Fitting a minibinder to the amidotransferase component of anthranilate synthase

A surface that mixes greasy side chains with polar groups poses an awkward problem: a binder must cover the hydrophobic parts while compensating every polar group it strips of water. This site on the amidotransferase component of bacterial anthranilate synthase was such a surface, and the binder was a 65-residue, three-helix protein. All structures and changes in binding described here were computed, and none was checked by experiment.

Target sequence: MKILVFDNYDSFTYNLVQILEQITDGEIDVVRNDQISLEEIAKYDKIILSPGPGIPQEAGILLDLIKTYAPTKPIFGVCLGQQAIAEAFGGSLINLSETYHGVATESHQIKEHAIFKNLPKTLEVGRYHSWAVNPEDFPDELEITSVDDKGMIMSLKHKIYNLHAVQYHPESILTPEGKEILKNFMKI

Starting binder: RREYTPEEYDLKKFIDEKYYKMAYIKWHPEADKKEYDEAAEQARKAMKELGMDEEFKEFLKARNQ

Predicted starting complex, target first:
Amino acid sequence: MKILVFDNYDSFTYNLVQILEQITDGEIDVVRNDQISLEEIAKYDKIILSPGPGIPQEAGILLDLIKTYAPTKPIFGVCLGQQAIAEAFGGSLINLSETYHGVATESHQIKEHAIFKNLPKTLEVGRYHSWAVNPEDFPDELEITSVDDKGMIMSLKHKIYNLHAVQYHPESILTPEGKEILKNFMKI
Amino acid sequence: RREYTPEEYDLKKFIDEKYYKMAYIKWHPEADKKEYDEAAEQARKAMKELGMDEEFKEFLKARNQ
Repeated sequence: MKILVFDNYDSFTYNLVQILEQITDGEIDVVRNDQISLEEIAKYDKIILSPGPGIPQEAGILLDLIKTYAPTKPIFGVCLGQQAIAEAFGGSLINLSETYHGVATESHQIKEHAIFKNLPKTLEVGRYHSWAVNPEDFPDELEITSVDDKGMIMSLKHKIYNLHAVQYHPESILTPEGKEILKNFMKI
Repeated sequence: RREYTPEEYDLKKFIDEKYYKMAYIKWHPEADKKEYDEAAEQARKAMKELGMDEEFKEFLKARNQ
């Protein structure tokens, strides 16, 4: 099994990689969003979209990757990756007046989602972001599966495709159940 | 319910940074082992300050598999 970690130039990408190394025997390639062509991605069986700075349009081929491969490949998006999935299906982002940079909050599961199998409905989650998915134009093809206490979208999935995301950082020490979330994704 | 002080959140962010450096060095064959050892010791001290010594030991075990 070949796994792509699509690195969006994030400060924590290798924390994600080291968790993946613990939960799979698959071959992991870590490649930055401007150092791989869309065609080269065809060889990978599963794709992990890393966090990253800025907005999805600034992240190399991130949006094109999602549009091209979401119908046929399992994809898990983290932070910027969630935001990119929402935009790829016609949603938008909102800039937060109160940014999150290294804090924990609760995330509450509001719909069944395979990535949360055998986990509590409320999780402590680590957050590093200044953008969030806009709930007002949320895409019809996607489902909101978790929210924080303010109703901010903390996780989502596609209704049909094997496509999943979280706004928070499962790779952070601030997200104690983060390894299990990634393990659940790898089993879908 | 766990509530962390601002100082405890700063330590957790510091730990995430050191874990990243340890993982990065492991994936880059030209990396200096002394830099790995330094990051690991800094992470260990921060985890001890949080009362999380056993979690750090488990992290190292998992990482060496």

Each trial mutated the incumbent, meaning the best design up to that point.

The first trial changed Tyr24 to Thr in the binder's first helix, removing a ring that lay against target Tyr14. Predicted binding weakened relative to the incumbent. The variant could not be placed reliably on the target, but threonine was probably too short to replace the contact between the rings.

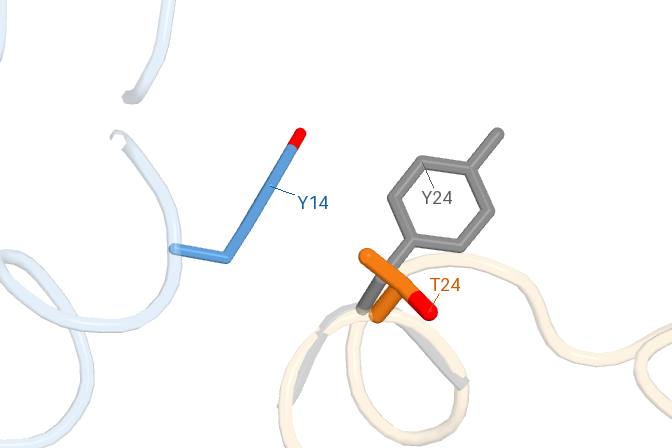
Tyr24 to Thr beside target Tyr14, with the old side chain gray, the new one orange and the target blue. Only one of the repeated predictions is pictured each time, with dashes for its possible hydrogen bonds; the text goes by what most predictions agree on, which may be fewer bonds.

The second trial combined Lys12 to Glu with Glu17 to Ile, both in the first helix. The lysine had touched target Ile173 and Leu174, and the glutamate target Phe12. The variant showed a computed loss in affinity. Its position was uncertain, and although a carboxylate beside hydrophobic residues seemed a plausible cost, neither mutation could be blamed alone.

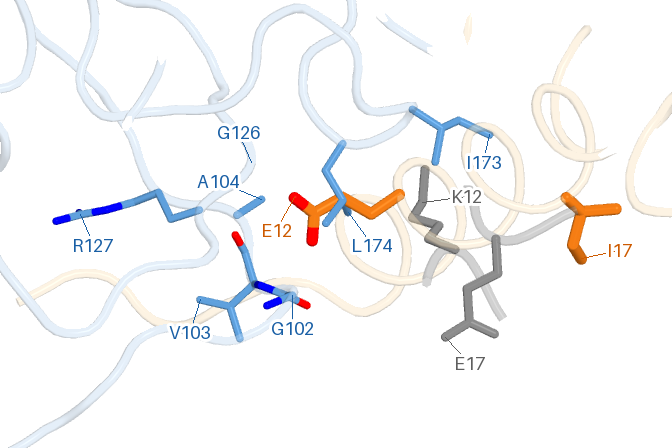
Lys12 to Glu and Glu17 to Ile, laid onto the earlier design's pose, with target residues including Val103, Ile173 and Leu174.

Next, Glu17 to Val came with Ala23 to Met. Glu17 had met target Phe12, while Ala23, farther along the helix, sat against target Tyr14 and Gln18. The pair was expected to lower affinity. No dependable model of the complex emerged; methionine may have crowded a snug spot, or the loss of glutamate may have mattered.

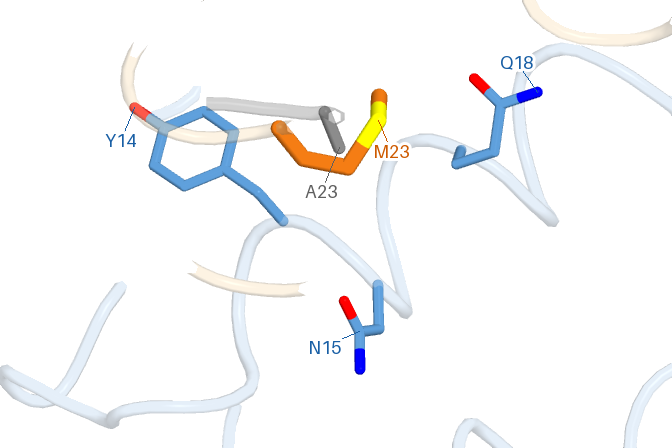
Ala23 to Met beside target Tyr14, Asn15 and Gln18.

The fourth trial changed Tyr20 to Leu and Trp27 to Met in the first helix. Tyr20 had covered target Ser11, Phe12 and Tyr14, with a backbone hydrogen bond to Asn15. Trp27 had spanned target Tyr14, Val17, Ile28 and Val30 and hydrogen-bonded to Glu21. The substitutions reduced predicted affinity. The new contacts were unresolved, but giving up two broad rings probably left less surface buried.

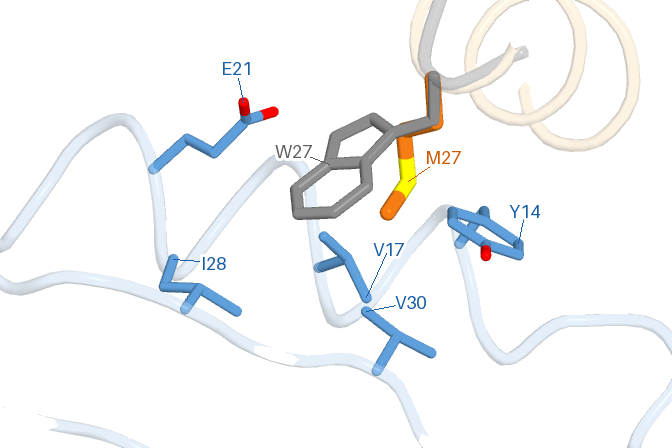
Trp27 to Met, laid onto the earlier design's pose, among target Tyr14, Val17, Glu21, Ile28 and Val30.

Trp27 to Met was then paired with Tyr9 to Thr, which removed a ring early in the first helix from against target Val103, Ala104 and Leu174. Relative to the incumbent, modelled affinity was lowered. The binder found no convincing placement, perhaps because both ends of the helix had lost an anchor. The methionine's own share remained unknown.

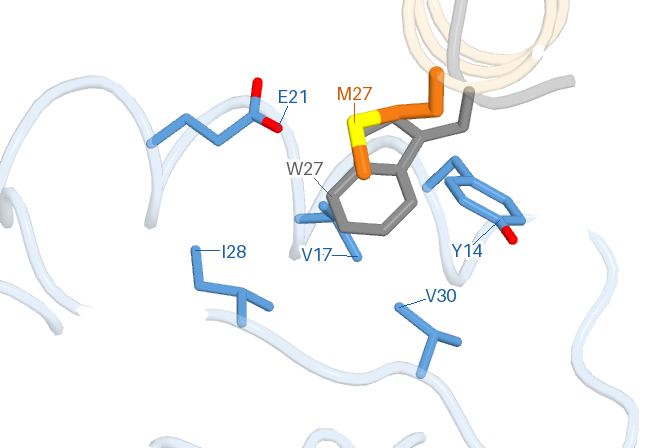
Trp27 to Met with target Tyr14, Val17, Glu21, Ile28 and Val30.

The sixth trial changed Tyr20 to Trp, enlarging the ring that covered target Ser11, Phe12 and Tyr14. Binding was predicted to weaken. There was no trustworthy structure to inspect, though the bulkier indole may have fitted poorly so close to the target's backbone.

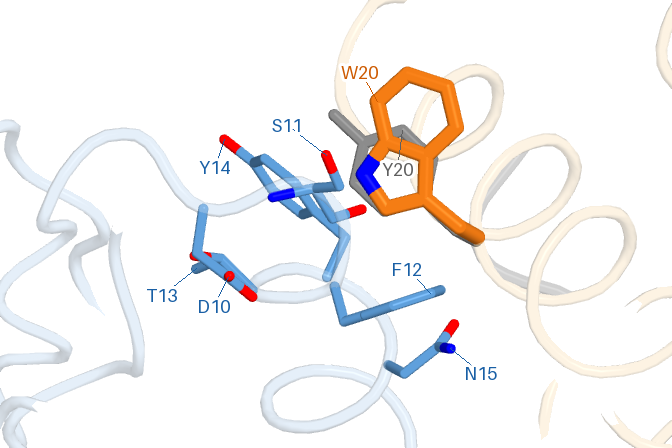
Tyr20 to Trp beside the target stretch from Asp10 to Asn15.

The seventh trial changed Lys12 to Leu, where the lysine had rested on target Ile173 and Leu174. The variant showed a large computed gain in affinity and became the incumbent. Leucine touched the same residues, so the likely benefit was covering a hydrophobic patch without bringing a charge along. The gain came even though binder Lys13 and Asp16 lost their contacts with target Tyr128.

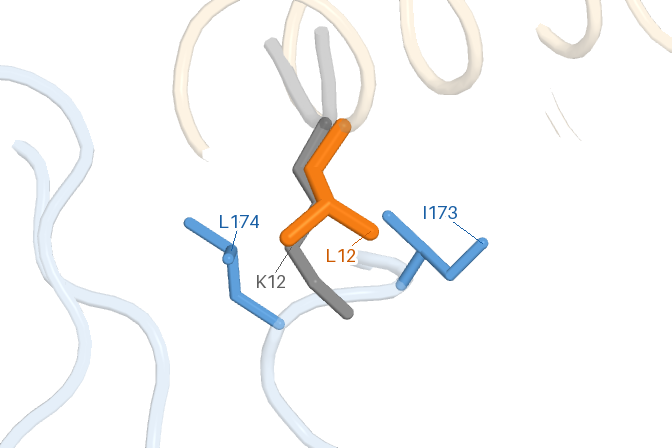
Lys12 to Leu against target Ile173 and Leu174.

Next door came Lys13 to Pro. In the new incumbent, this lysine touched target Gly102 and hydrogen-bonded to the backbone of target His101. The mutation was expected to lower affinity sharply. Proline made no lasting contact, the binder shifted, and its Tyr9 came away from target Val103 and Leu174. Proline lacks the backbone NH that a helix relies on, so it probably distorted the first helix as well.

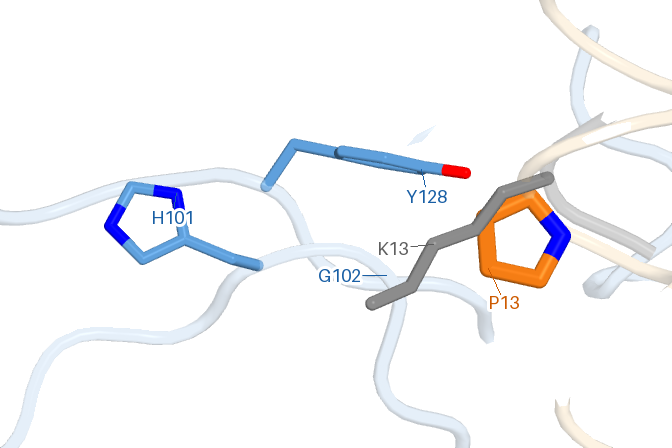
Lys13 to Pro near target His101, Gly102 and Tyr128.

The ninth trial changed Ala62 to Leu in the third helix, where alanine had touched target Gln22. The substitution greatly reduced predicted affinity. Leucine still touched Gln22, and the binder even regained its contacts with target Tyr128, so the contacts did not explain the loss. A bulky hydrocarbon may simply have suited this polar spot poorly.

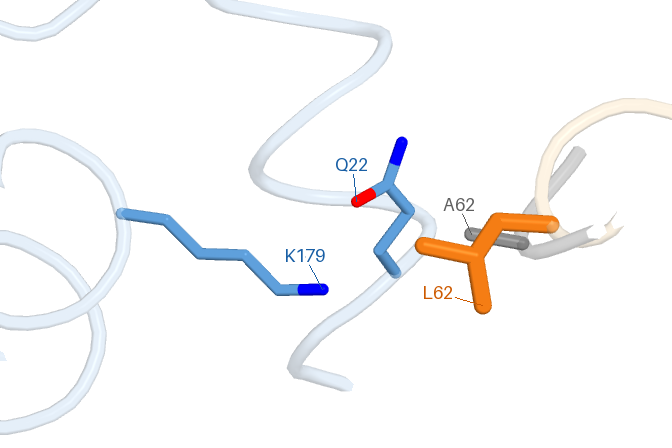
Ala62 to Leu with target Gln22 and Lys179.

The tenth trial changed Tyr20 to Asn, replacing a ring that now lay across target Ser11, Phe12, Tyr14 and Asn15. Modelled affinity was raised, and the mutation was carried forward alongside Leu12. Asparagine hydrogen-bonded to the backbone of target Ser11, Thr13, Tyr14 and Asn15 while still touching Phe12, and binder Lys13 and Asp16 returned to target Tyr128. A small amide can both donate and accept hydrogen bonds, which probably let it satisfy exposed backbone where a target loop entered a helix.

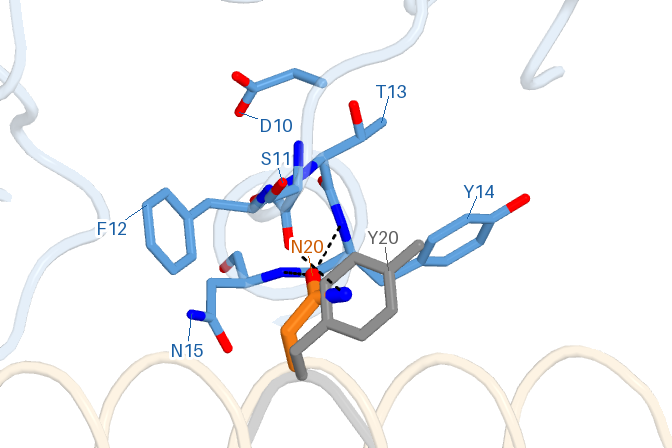
Tyr20 to Asn beside the target stretch from Asp10 to Asn15.

Phe59 to Tyr and Arg63 to Leu followed together in the third helix. Both old residues had only grazed target Gln18, and the arginine also brushed Gln22. Predicted binding improved, and both mutations joined the incumbent. Tyr59 remained marginal, while Leu63 settled against target Gln18 and binder Gln65 reached target Gln22. Closer packing of this helix was a plausible cause, though neither mutation was tested alone.

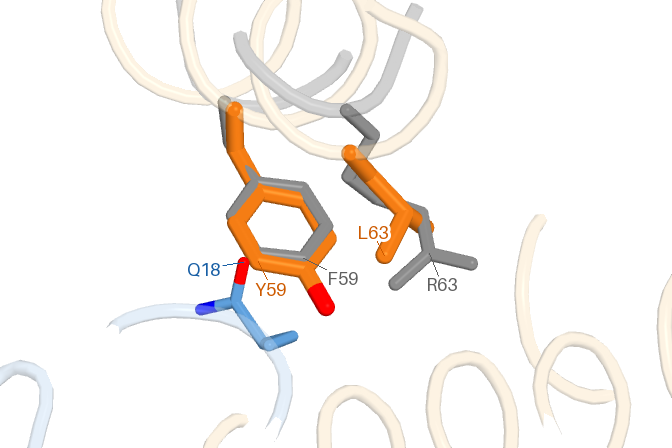
Arg63 to Leu and Phe59 to Tyr near target Gln18.

The twelfth trial changed Asn20 to Gln, lengthening the side chain that bonded to the target backbone between Ser11 and Asn15. The variant showed essentially no change in computed affinity, so asparagine stayed. Glutamine kept the bonds to target Thr13, Tyr14 and Asn15 but merely touched Ser11, suggesting that the amide mattered more than its exact reach.

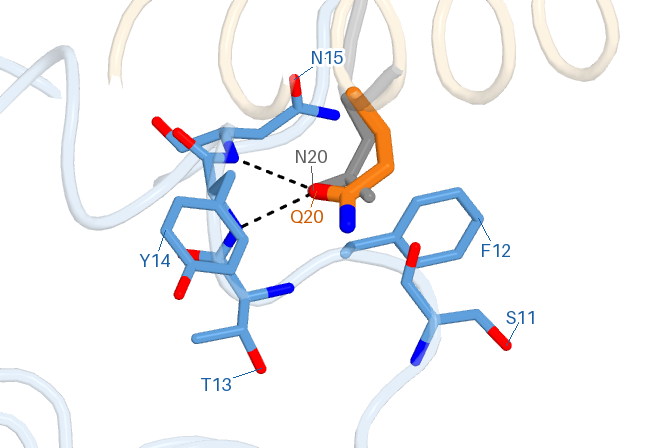
Asn20 to Gln beside target Ser11 through Asn15.

Then Ala23 to Tyr was combined with His28 to Ile. The alanine had sat against target Tyr14 and Gln18, and the histidine, in the loop after the first helix, also touched Tyr14. The pair was expected to lower affinity severely. No reliable arrangement was found. Crowding at position 23 would fit both this result and the earlier methionine variant, but each carried a second mutation.

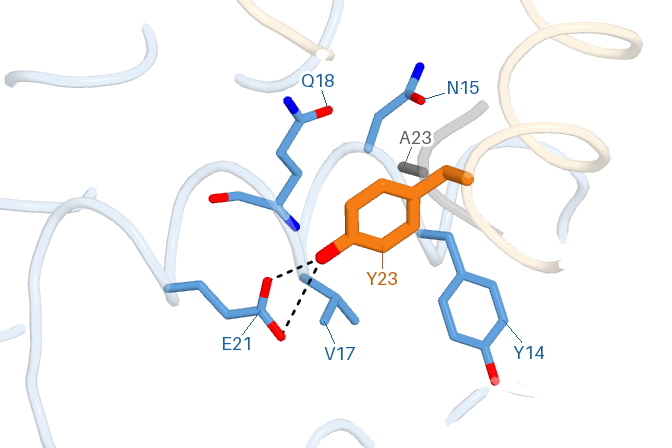
Ala23 to Tyr among target Tyr14, Asn15, Val17, Gln18 and Glu21.

The fourteenth trial changed Arg1 to Gln at the binder's tip, which had just skimmed target Glu124. The substitution was predicted to be about neutral and was not kept. Glutamine made only glancing contact with target Glu106 and Glu124, so the position was probably too peripheral to matter.

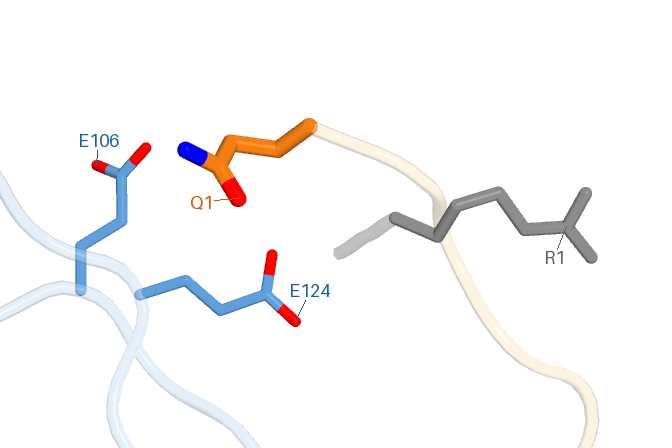
Arg1 to Gln near target Glu106 and Glu124, with the old binder laid onto the new pose.

The fifteenth trial paired Tyr19 to Phe with Gln65 to Arg. Tyr19, in the first helix, had brushed target Asn15 and Ile173, while the terminal Gln65 rested on target Gln22. Modelled affinity was neither clearly raised nor lowered, and the incumbent stood. Phe19 stayed on the fringe, and Arg65 kept the Gln22 contact while adding a hydrogen bond to the backbone of target Glu21. Such a bond from a mobile chain end may have been worth little in competition with water.

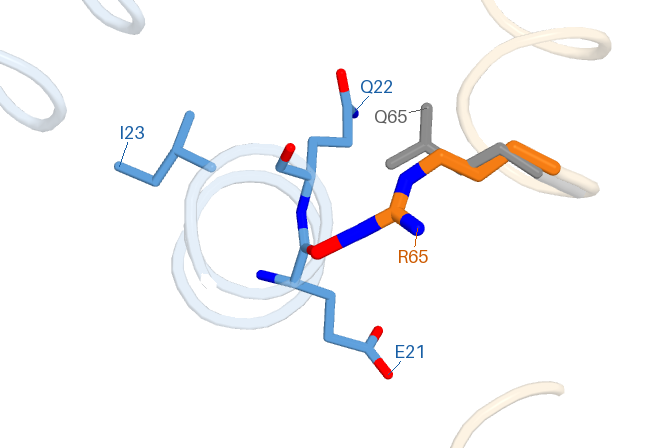
Gln65 to Arg beside target Glu21, Gln22 and Ile23.

The best design therefore came from the eleventh trial, carrying Lys12 to Leu, Tyr20 to Asn, Phe59 to Tyr and Arg63 to Leu. It was predicted to bind far better than the start, with a confidently modelled interface.

Final binder: RREYTPEEYDLLKFIDEKYNKMAYIKWHPEADKKEYDEAAEQARKAMKELGMDEEFKEYLKALNQ

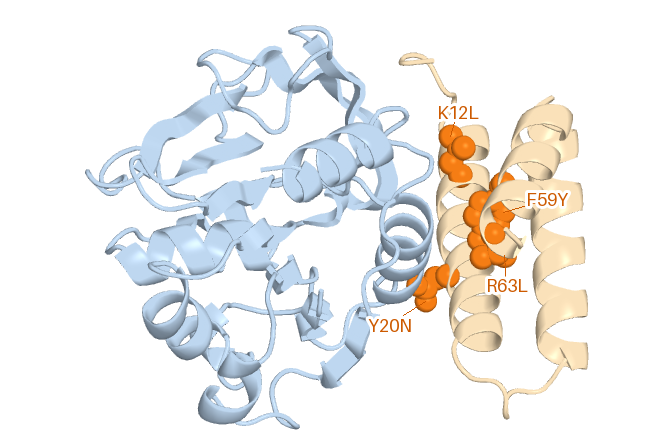
The whole final complex, with the target pale blue, the binder pale orange and the side chains that differ from the start as orange spheres.

Against this target, the predictions favored a first helix that carried most of the interface. Its clearest preferences were a hydrophobic leucine at binder position 12, over target Ile173 and Leu174, and an amide, Asn or Gln, at position 20, facing the target backbone around Thr13 to Asn15. Between them, binder Asp16 hydrogen-bonded to target Tyr128, Ser172 and the Ile173 backbone, though it was never varied. Tyr24 was favored against target Tyr14, and paired mutations suggested keeping the binder's aromatic Tyr9 and Trp27 and its small Ala23. In the third helix, the models preferred alanine at 62, with Tyr59 and Leu63 as a pair. They argued against proline at 13, large rings at 20, bulk at 62 and, less certainly, charge at 12 or bulk at 23.